# An antibody Fv against a mycobacterial PknH-like domain

The site on this PknH-like extracellular domain-containing protein from Mycobacterium posed a mixed chemical problem. Its helices and strands offered aliphatic and aromatic surface, while the adjoining loops carried acidic side chains and exposed backbone. A binder had to cover the nonpolar surface while compensating those polar groups for any water it displaced.

Target sequence: MAPINEITNTVAVYPDATAARGALNQLNATLDQCVSLHHTGYDFVLNKPDTQTLKLSSDGWIHLYTVKSSVLVSVGVLGIEPTEQVADRVLQTVTDRIK

Starting Fv: VH: QVQLVQSGAEVKKPGASVKVSCKGSGYNFKDYYIHWVRQAPGQRLEWIGEIRPRSGETKYNQKFKGRVTLTVDISASTAYMELSSLRSEDTAVYYCARFLSFPGRDPSLDIWGQGTLVTVSS VL: DVVMTQSPLSLPVTPGEPASISCRSSQSLLDLMGLTHLNWYLQKPGQSPQLLIYGVSNRFSGVPDRFSGSGSGTDFTLKISRVEAEDVGVYYCMQSLQLPFTFGQGTKVEIK

Predicted starting complex, target first:
């Protein structure tokens, strides 16, 4: 059925840190284009809180992408409050496990 | 159980207004957009507009510009559609449906209300 | 506005036989993230529309395996492998790429 509350977490491993940062930059560029085209589903706020982190926020959800070493981590939180604090905490937990 | 429950059928005269309610239950109402769609007898479905419950922000089909107003009461988990200056061609079943867009998911109108028949006749 | 065109508009079927419905959009429904915003709905007699397929080929929860969707870009197909009596009603394709959301004319499936 349709989701009510959700936490998602994915990890993508790249050959090196440059490739992981490249993947984040490509994701940022593609999302910027989707937002500028005003397609349905791309009416969220897109921020870059630091050079290796991308934050998407909308009604009821936060999605974070960050790079550490050669790893791109994504965390999505839907319907759980406080949404931003939960997302930050999950992201920290996952990234603490990356050398 | 996720549900959208709409108010009952209405009979109106031309020039009047109608306000249809749509109450959501079984989910966090403020996290989903509410869309409105109508279907005149024997016709295809026609999109009317959307509202974001948290902000009250709306977007309308240009066809209805100036005649439709969407509102929400978050504390009652209820959305409203008001259509003014009714004409006989506004006779239709009016539906509400919820919409979610979340990264990595294909967005869709997944849960629909049961529909509200609005009949406009003299 | 994106124009959605269905064929056929009427589809009488014999129970147990397959059915196929075509939908064509006036522009590509593919977005830059690789999502295709094509949905299928069934409206049974006297009922509200119910979601069958979203994102071209994803069955919504509770939808039987006999329903499948395919296609890309501007051309899409809904198939019912073995039509059952409960499948009667009007089928609509709908694009959700951009506002206003637009629907096909509908395909009325009925038992002959």
């Amino acid at each position: 059925m349709a989701p009510i509350n959700e936490i998602t977490n994915t990890v993508a491993v790249y050959p090196d840190a440059t490739a992981a940062r490249g993947a984040l930059n490509q994701l940022n560029a593609t999302l910027d284009q989707c937002v500028s085209l005003h397609h349905t589903g791309y009416d969220f706020v897109l921020n870059k809180p630091d050079t290796q982190t991308l934050k998407l926020s909308s009604d009821g959800w936060i999605h974070l992408y960050t790079v550490k070493s050669s790893v791109l981590v994504s965390v999505g939180v839907l319907g759980i409050e406080p949404t931003e604090q939960v997302a930050d905490r999950v992201l920290q937990t996952v990234t603490d496990r990356i050398k | 159980q996720v549900q959208l429950v709409q108010s009952g059928a209405e009979v109106k005269k031309p020039g009047a207004s109608v306000k249809v309610s749509c109450k959501g239950s079984g989910y966090n109402f403020k996290d989903y957009y509410i869309h409105w769609v109508r279907q005149a007898p024997g016709q295809r479905l026609e999109w009317i507009g959307e509202i974001r419950p948290r902000s009250g922000e709306t977007k309308y089909n240009q066809k209805f510009k100036g005649r439709v107003t969407l509102t929400v009461d978050i504390s009652a988990s209820t959305a409203y559609m008001e259509l003014s200056s009714l004409r006989s061609e506004d006779t239709a079943v009016y539906y509400c449906a919820r919409f979610l867009s979340f990264p990595g998911r294909d967005p869709s109108l997944d849960i629909w209300g049961q529909g509200t028949l609005v009949t406009v006749s003299s | 506005d994106v124009v959605m065109t269905q064929s056929p508009l009427s589809l009488p079927v014999t129970p147990g036989e397959p059915a196929s419905i075509s939908c064509r959009s006036s522009q590509s429904l593919l977005d830059l993230m690789g999502l295709t915003h094509l949905n299928w709905y069934l409206q049974k007699p006297g009922q509200s529309p119910q979601l069958l397929i979203y994102g071209v080929s994803n069955r919504f929860s509770g939808v039987p395996d006999r329903f499948s969707g395919s296609g890309s870009g501007t051309d899409f197909t809904l198939k019912i492998s073995r039509v059952e009596a409960e499948d009667v009603g009007v089928y609509y394709c709908m694009q959700s790429l951009q506002l206003p959301f637009t629907f096909g004319q509908g395909t009325k499936v009925e038992i002959k």

All structures and mutational effects described here came from computation, with none measured experimentally. Residues are numbered sequentially along each chain, not by an antibody scheme. Each mutant was compared with the reference, meaning the best design at that point.

## CDR-H2 and CDR-L1 at the target's loops

With heavy-chain R52S, predicted affinity fell sharply. In the reference, this CDR-H2 arginine formed a hydrogen bond to target Ser58 and a salt bridge with target Asp59. Serine has neither its reach nor its charge, but the mutant could not be placed reliably on the target, leaving its contacts unknown.

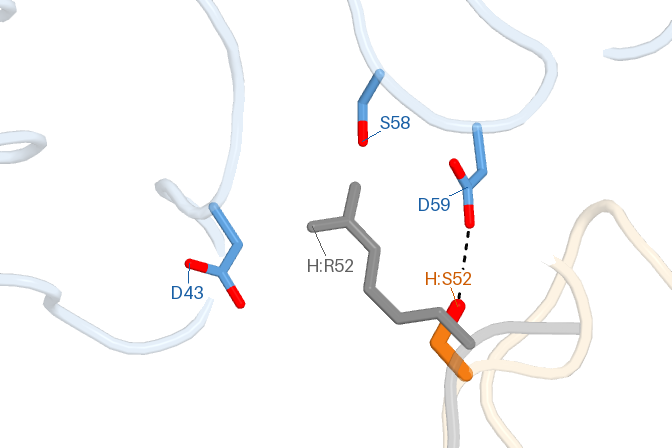
Heavy-chain R52S near target Asp43, Ser58 and Asp59, with the old side chain gray, the new one orange and target residues blue. Only one of the repeated predictions is pictured each time, with dashes for its possible hydrogen bonds; only those that persist from model to model count as bonds in the text.

Light-chain D31S, in CDR-L1, was predicted to diminish binding. The aspartate had rested against target Tyr42 and hydrogen-bonded to it, whereas serine only grazed it, probably being too short to keep the bond. Light-chain Leu97 also lost its packing against target His39.

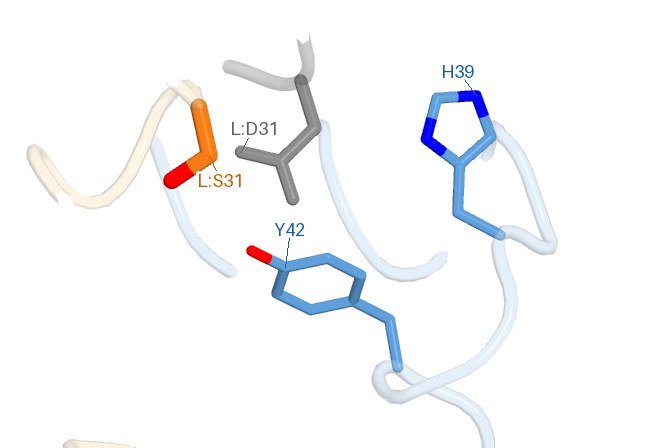
Light-chain D31S with target His39 and Tyr42.

Heavy-chain R52Y brought a steep fall in predicted affinity. No dependable model of the complex emerged, so it was only an inference that a rigid, neutral ring could not replace arginine at target Ser58 and Asp59.

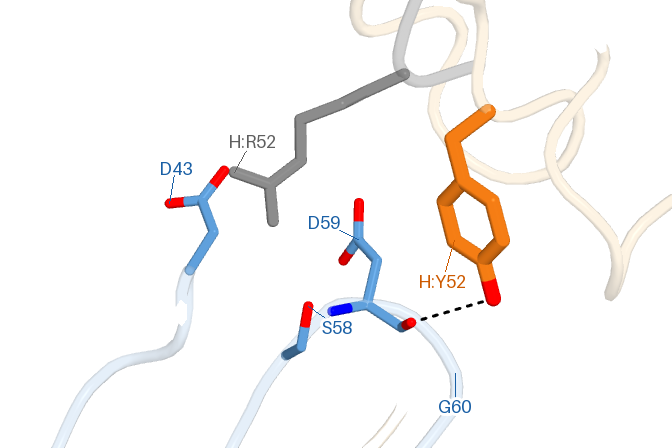
Heavy-chain R52Y with target Asp43, Ser58, Asp59 and Gly60.

## The CDR-H1 rim

Heavy-chain N28R left predicted affinity about level. Asparagine had only brushed target Gly79, while arginine hydrogen-bonded to its backbone and formed a salt bridge with target Glu81. Losses nearby may have offset this, including the hydrogen bonds from heavy-chain Tyr32 and Tyr33 to target Pro3 and Asp43, respectively.

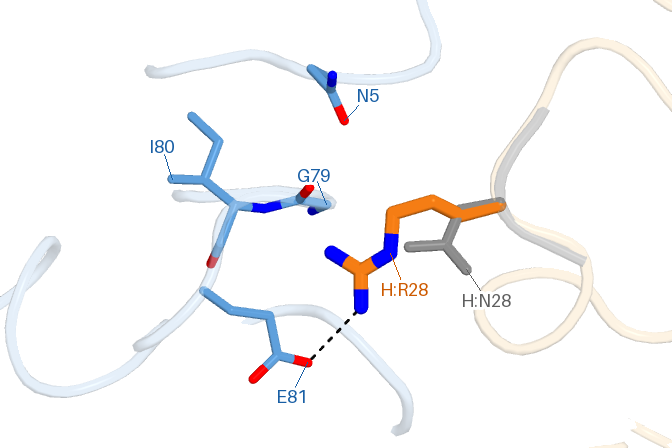
Heavy-chain N28R with target Gly79, Ile80 and Glu81.

Heavy-chain G26L made little difference to predicted binding. Glycine had skimmed target Ile4, and leucine lay just as loosely against target Met1 and Ala2, apparently finding no pocket to fill.

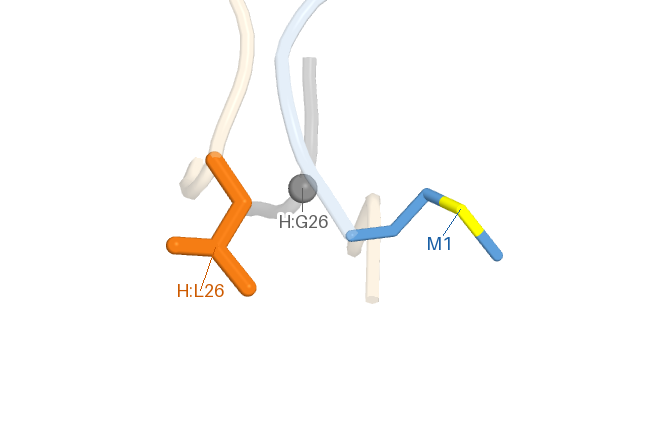
Heavy-chain G26L with target Met1.

## The nonpolar strands and helix

Predicted affinity held steady with heavy-chain F102M, in CDR-H3. Methionine covered target Trp61, Gly76, Val77 and Leu78 as phenylalanine had, suggesting that this patch needed nonpolar bulk more than an aromatic ring.

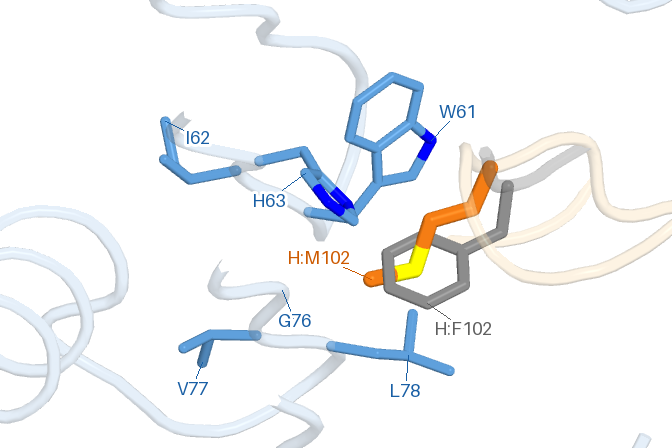
Heavy-chain F102M with target Trp61, Gly76, Val77 and Leu78.

Light-chain M33F was predicted to diminish binding. Phenylalanine kept methionine's contacts with target Leu27, Thr30, Leu31 and Tyr42 and added Cys34, so local packing did not explain the result. The stiffer side chain may have shifted the Fv, since several heavy-chain contacts rearranged.

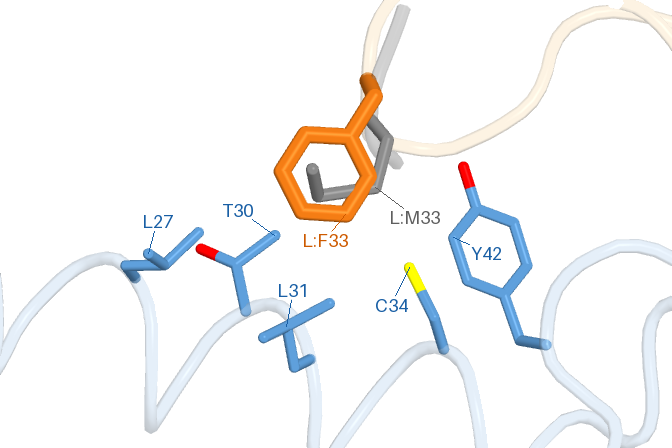
Light-chain M33F with target Leu27, Thr30, Leu31, Cys34 and Tyr42.

## Around target Asp43 and Asp59

For heavy-chain R52N, predicted affinity fell. The bonds to target Ser58 and Asp59 disappeared, and asparagine found no lasting partner. Polarity alone seemed a poor substitute for a long, charged side chain.

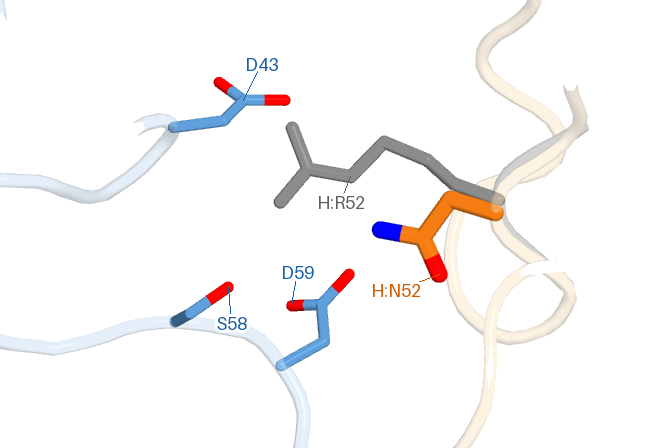
Heavy-chain R52N with target Asp43, Ser58 and Asp59.

Heavy-chain Y33K, in CDR-H1, was predicted to boost binding greatly. Tyrosine's hydrogen bond to target Asp43 became a lysine salt bridge. The same aspartate gained a salt bridge from heavy-chain Lys59, and its backbone gained a hydrogen bond from heavy-chain Arg52. Because heavy-chain Glu50 sat close to target Asp43, the added positive charge may also have eased repulsion between the two acids. Although a few contacts elsewhere were lost, this mutant replaced the starting design as the reference.

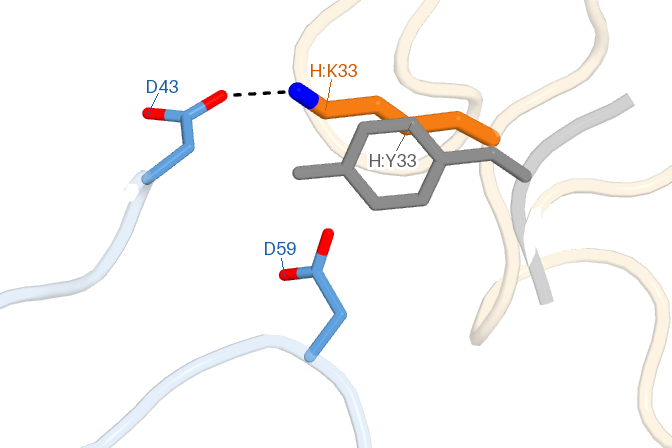
Heavy-chain Y33K with target Asp43 and Asp59.

## The light chain at target Thr40 and Tyr42

With light-chain F101L, in CDR-L3, predicted affinity rose. Phenylalanine had pressed against target Thr40, which leucine scarcely reached. The contacts did not explain the gain, though a smaller side chain may have relieved crowding. The mutation joined heavy-chain Y33K in the reference.

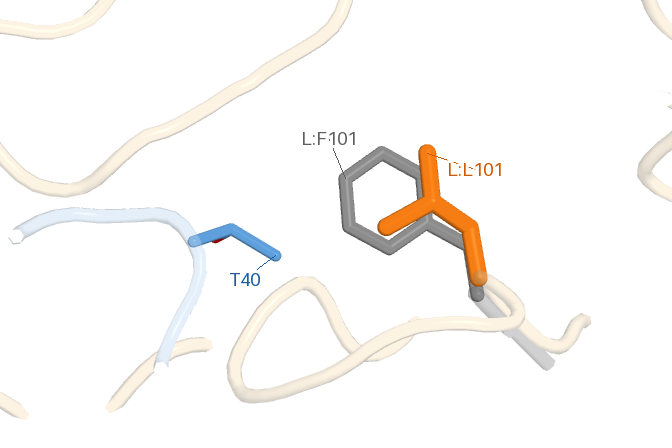
Light-chain F101L with target Thr40.

Light-chain S96R left predicted binding essentially unchanged. Both residues hydrogen-bonded to target Thr40 through their own backbone, which probably explained the tolerance for such different side chains.

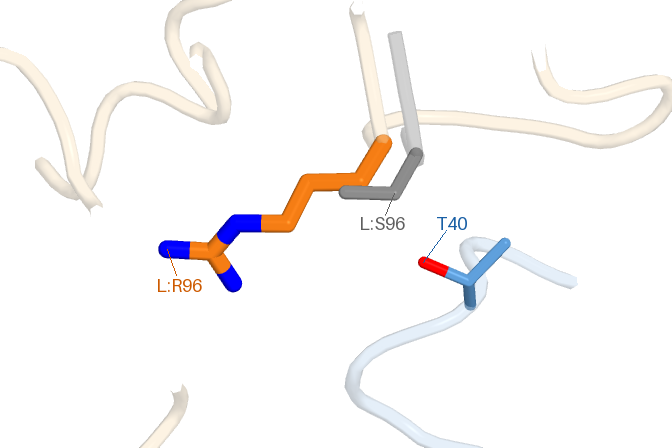
Light-chain S96R with target Thr40.

Light-chain D31Y was predicted to diminish binding severely. Tyrosine lay against target Cys34 and Tyr42 but lacked aspartate's hydrogen bond to the latter, and light-chain Met33 lost its packing on that same ring. New heavy-chain hydrogen bonds to target Thr40 apparently did not compensate.

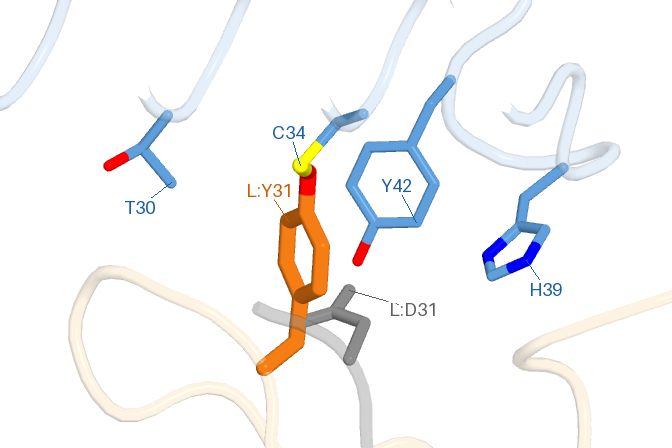
Light-chain D31Y with target Thr30, Cys34, His39 and Tyr42.

## CDR-H2 and the third loop of each chain

Heavy-chain R52N, now made in the updated reference, caused predicted affinity to fall steeply. Here the arginine formed salt bridges with both target Asp43 and Asp59, along with hydrogen bonds to target Ser58 and the Asp43 backbone. Asparagine managed only a hydrogen bond to target Asp59. Arginine's wider role may explain why the mutation cost more than before.

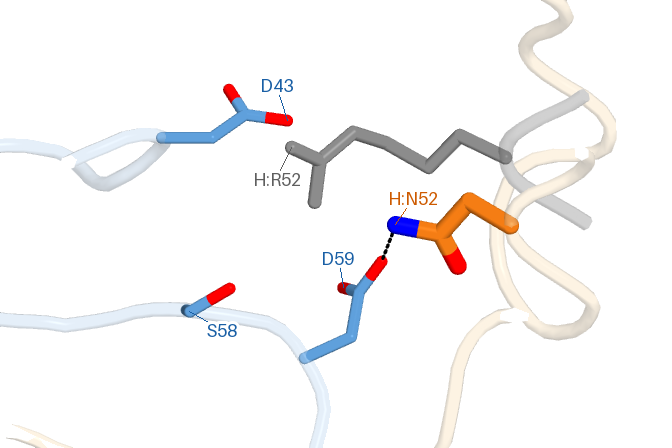
Heavy-chain R52N with target Asp43, Ser58 and Asp59.

Heavy-chain P103F, in CDR-H3, hardly moved predicted affinity. Phenylalanine retained proline's contacts with target Leu56, Trp61 and His63 and extended to target Leu31, Phe44 and Tyr65. Why this broader packing brought no benefit was unclear.

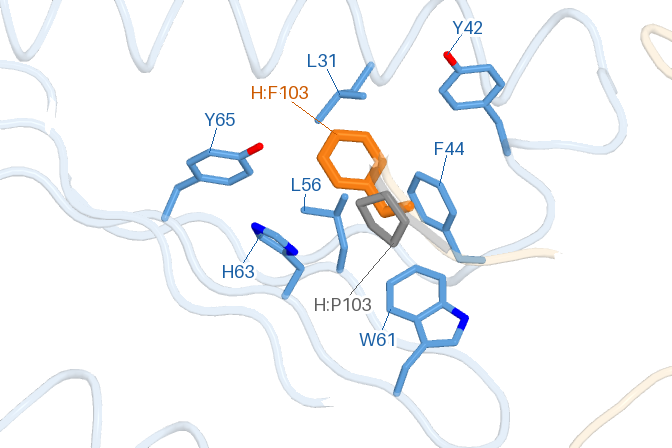
Heavy-chain P103F with target Leu31, Phe44, Leu56, Trp61, His63 and Tyr65.

With light-chain Q98S, predicted binding stayed much the same. This CDR-L3 position appeared peripheral, as glutamine had made only glancing contact with target His39 and Thr40, and serine with Thr40 alone.

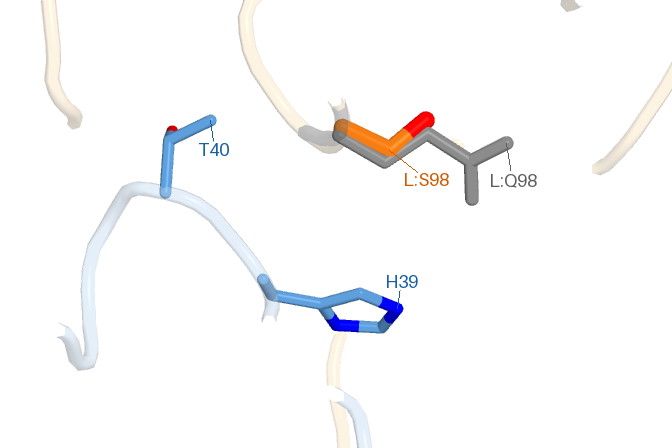
Light-chain Q98S with target His39 and Thr40.

Heavy-chain R52Y, repeated in the updated reference, was predicted to diminish binding greatly. Tyrosine leaned on target Asp59 and hydrogen-bonded to its backbone, but arginine's salt bridges were gone. Heavy-chain Arg54 also lost its salt bridge to that aspartate, again pointing to the value of charge pairing here.

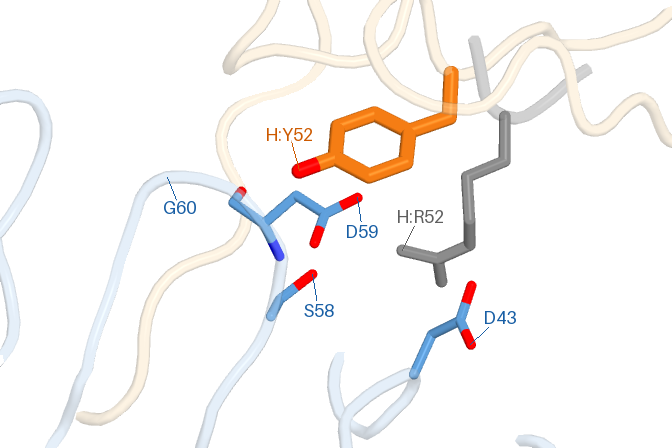
Heavy-chain R52Y with target Asp43, Ser58, Asp59 and Gly60.

## The target's N-terminal segment and Tyr42 loop

Heavy-chain L100F, in CDR-H3, was predicted to boost binding. In the reference, leucine touched target Ile4, whereas phenylalanine settled against target Pro3 and Leu78. Heavy-chain Arg98 also gained a hydrogen bond to the backbone of target Pro3. The larger ring probably spanned the gap between the N-terminal segment and the strand better, and the mutation was carried forward.

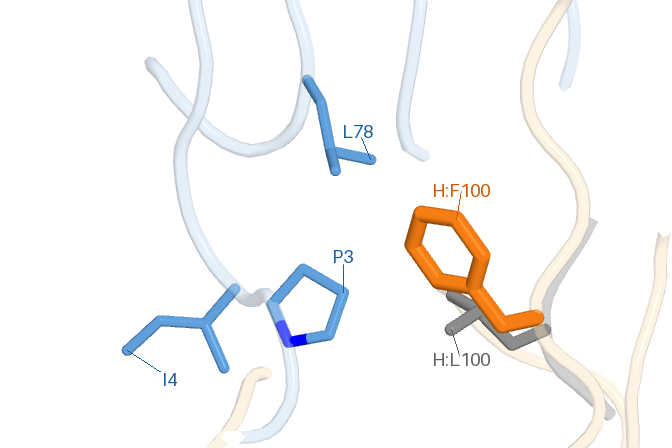
Heavy-chain L100F with target Pro3, Ile4 and Leu78.

With light-chain D31F, predicted affinity fell sharply. The ring contacted target Cys34, Leu37 and Tyr42 but could not supply aspartate's hydrogen bond. As in the tyrosine mutant, light-chain Met33 no longer packed against target Tyr42. Bulk thus seemed to compound the loss of the bond, consistent with the milder effect of serine.

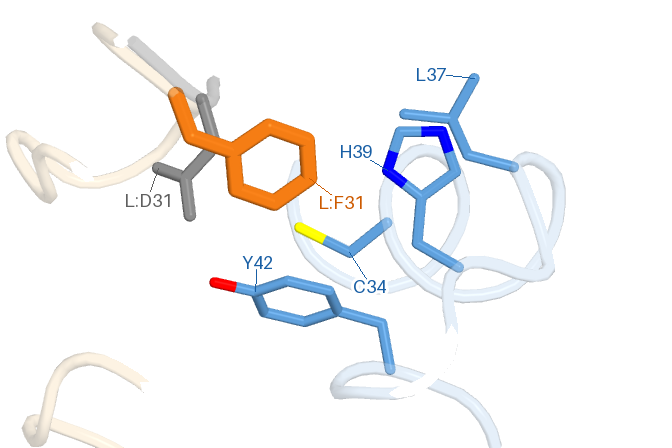
Light-chain D31F with target Cys34, Leu37, His39 and Tyr42.

## The whole interface

The best design combined heavy-chain Y33K/L100F with light-chain F101L. Its predicted affinity was far above that of the starting Fv, and its interface was modelled with confidence.

Final Fv: VH: QVQLVQSGAEVKKPGASVKVSCKGSGYNFKDYKIHWVRQAPGQRLEWIGEIRPRSGETKYNQKFKGRVTLTVDISASTAYMELSSLRSEDTAVYYCARFFSFPGRDPSLDIWGQGTLVTVSS VL: DVVMTQSPLSLPVTPGEPASISCRSSQSLLDLMGLTHLNWYLQKPGQSPQLLIYGVSNRFSGVPDRFSGSGSGTDFTLKISRVEAEDVGVYYCMQSLQLPLTFGQGTKVEIK

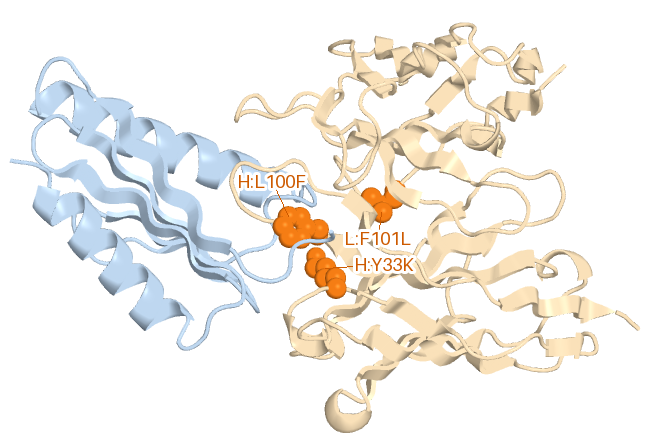
The final complex, with the target pale blue, the binder pale orange and side chains that differ from the start as orange spheres.

The predictions favored long, positively charged side chains facing target Asp43 and Asp59, above all heavy-chain Lys33 and Arg52. At target Tyr42 they favored a compact hydrogen-bonding partner, light-chain Asp31, with flexible light-chain Met33 against the neighboring helix. Nonpolar CDR-H3 residues covered the strands: phenylalanine was preferred to leucine at heavy-chain position 100, while position 102 accepted phenylalanine or methionine and position 103 proline or phenylalanine. Near target Thr40, which CDR-L3 held through backbone hydrogen bonds, leucine was preferred to phenylalanine at light-chain position 101.

The predictions argued against neutral replacements for heavy-chain Arg52, against serine and especially aromatic rings at light-chain position 31, and against phenylalanine at light-chain position 33. Extra contacts at the CDR-H1 rim or from heavy-chain position 103 gave no clear rise in predicted affinity.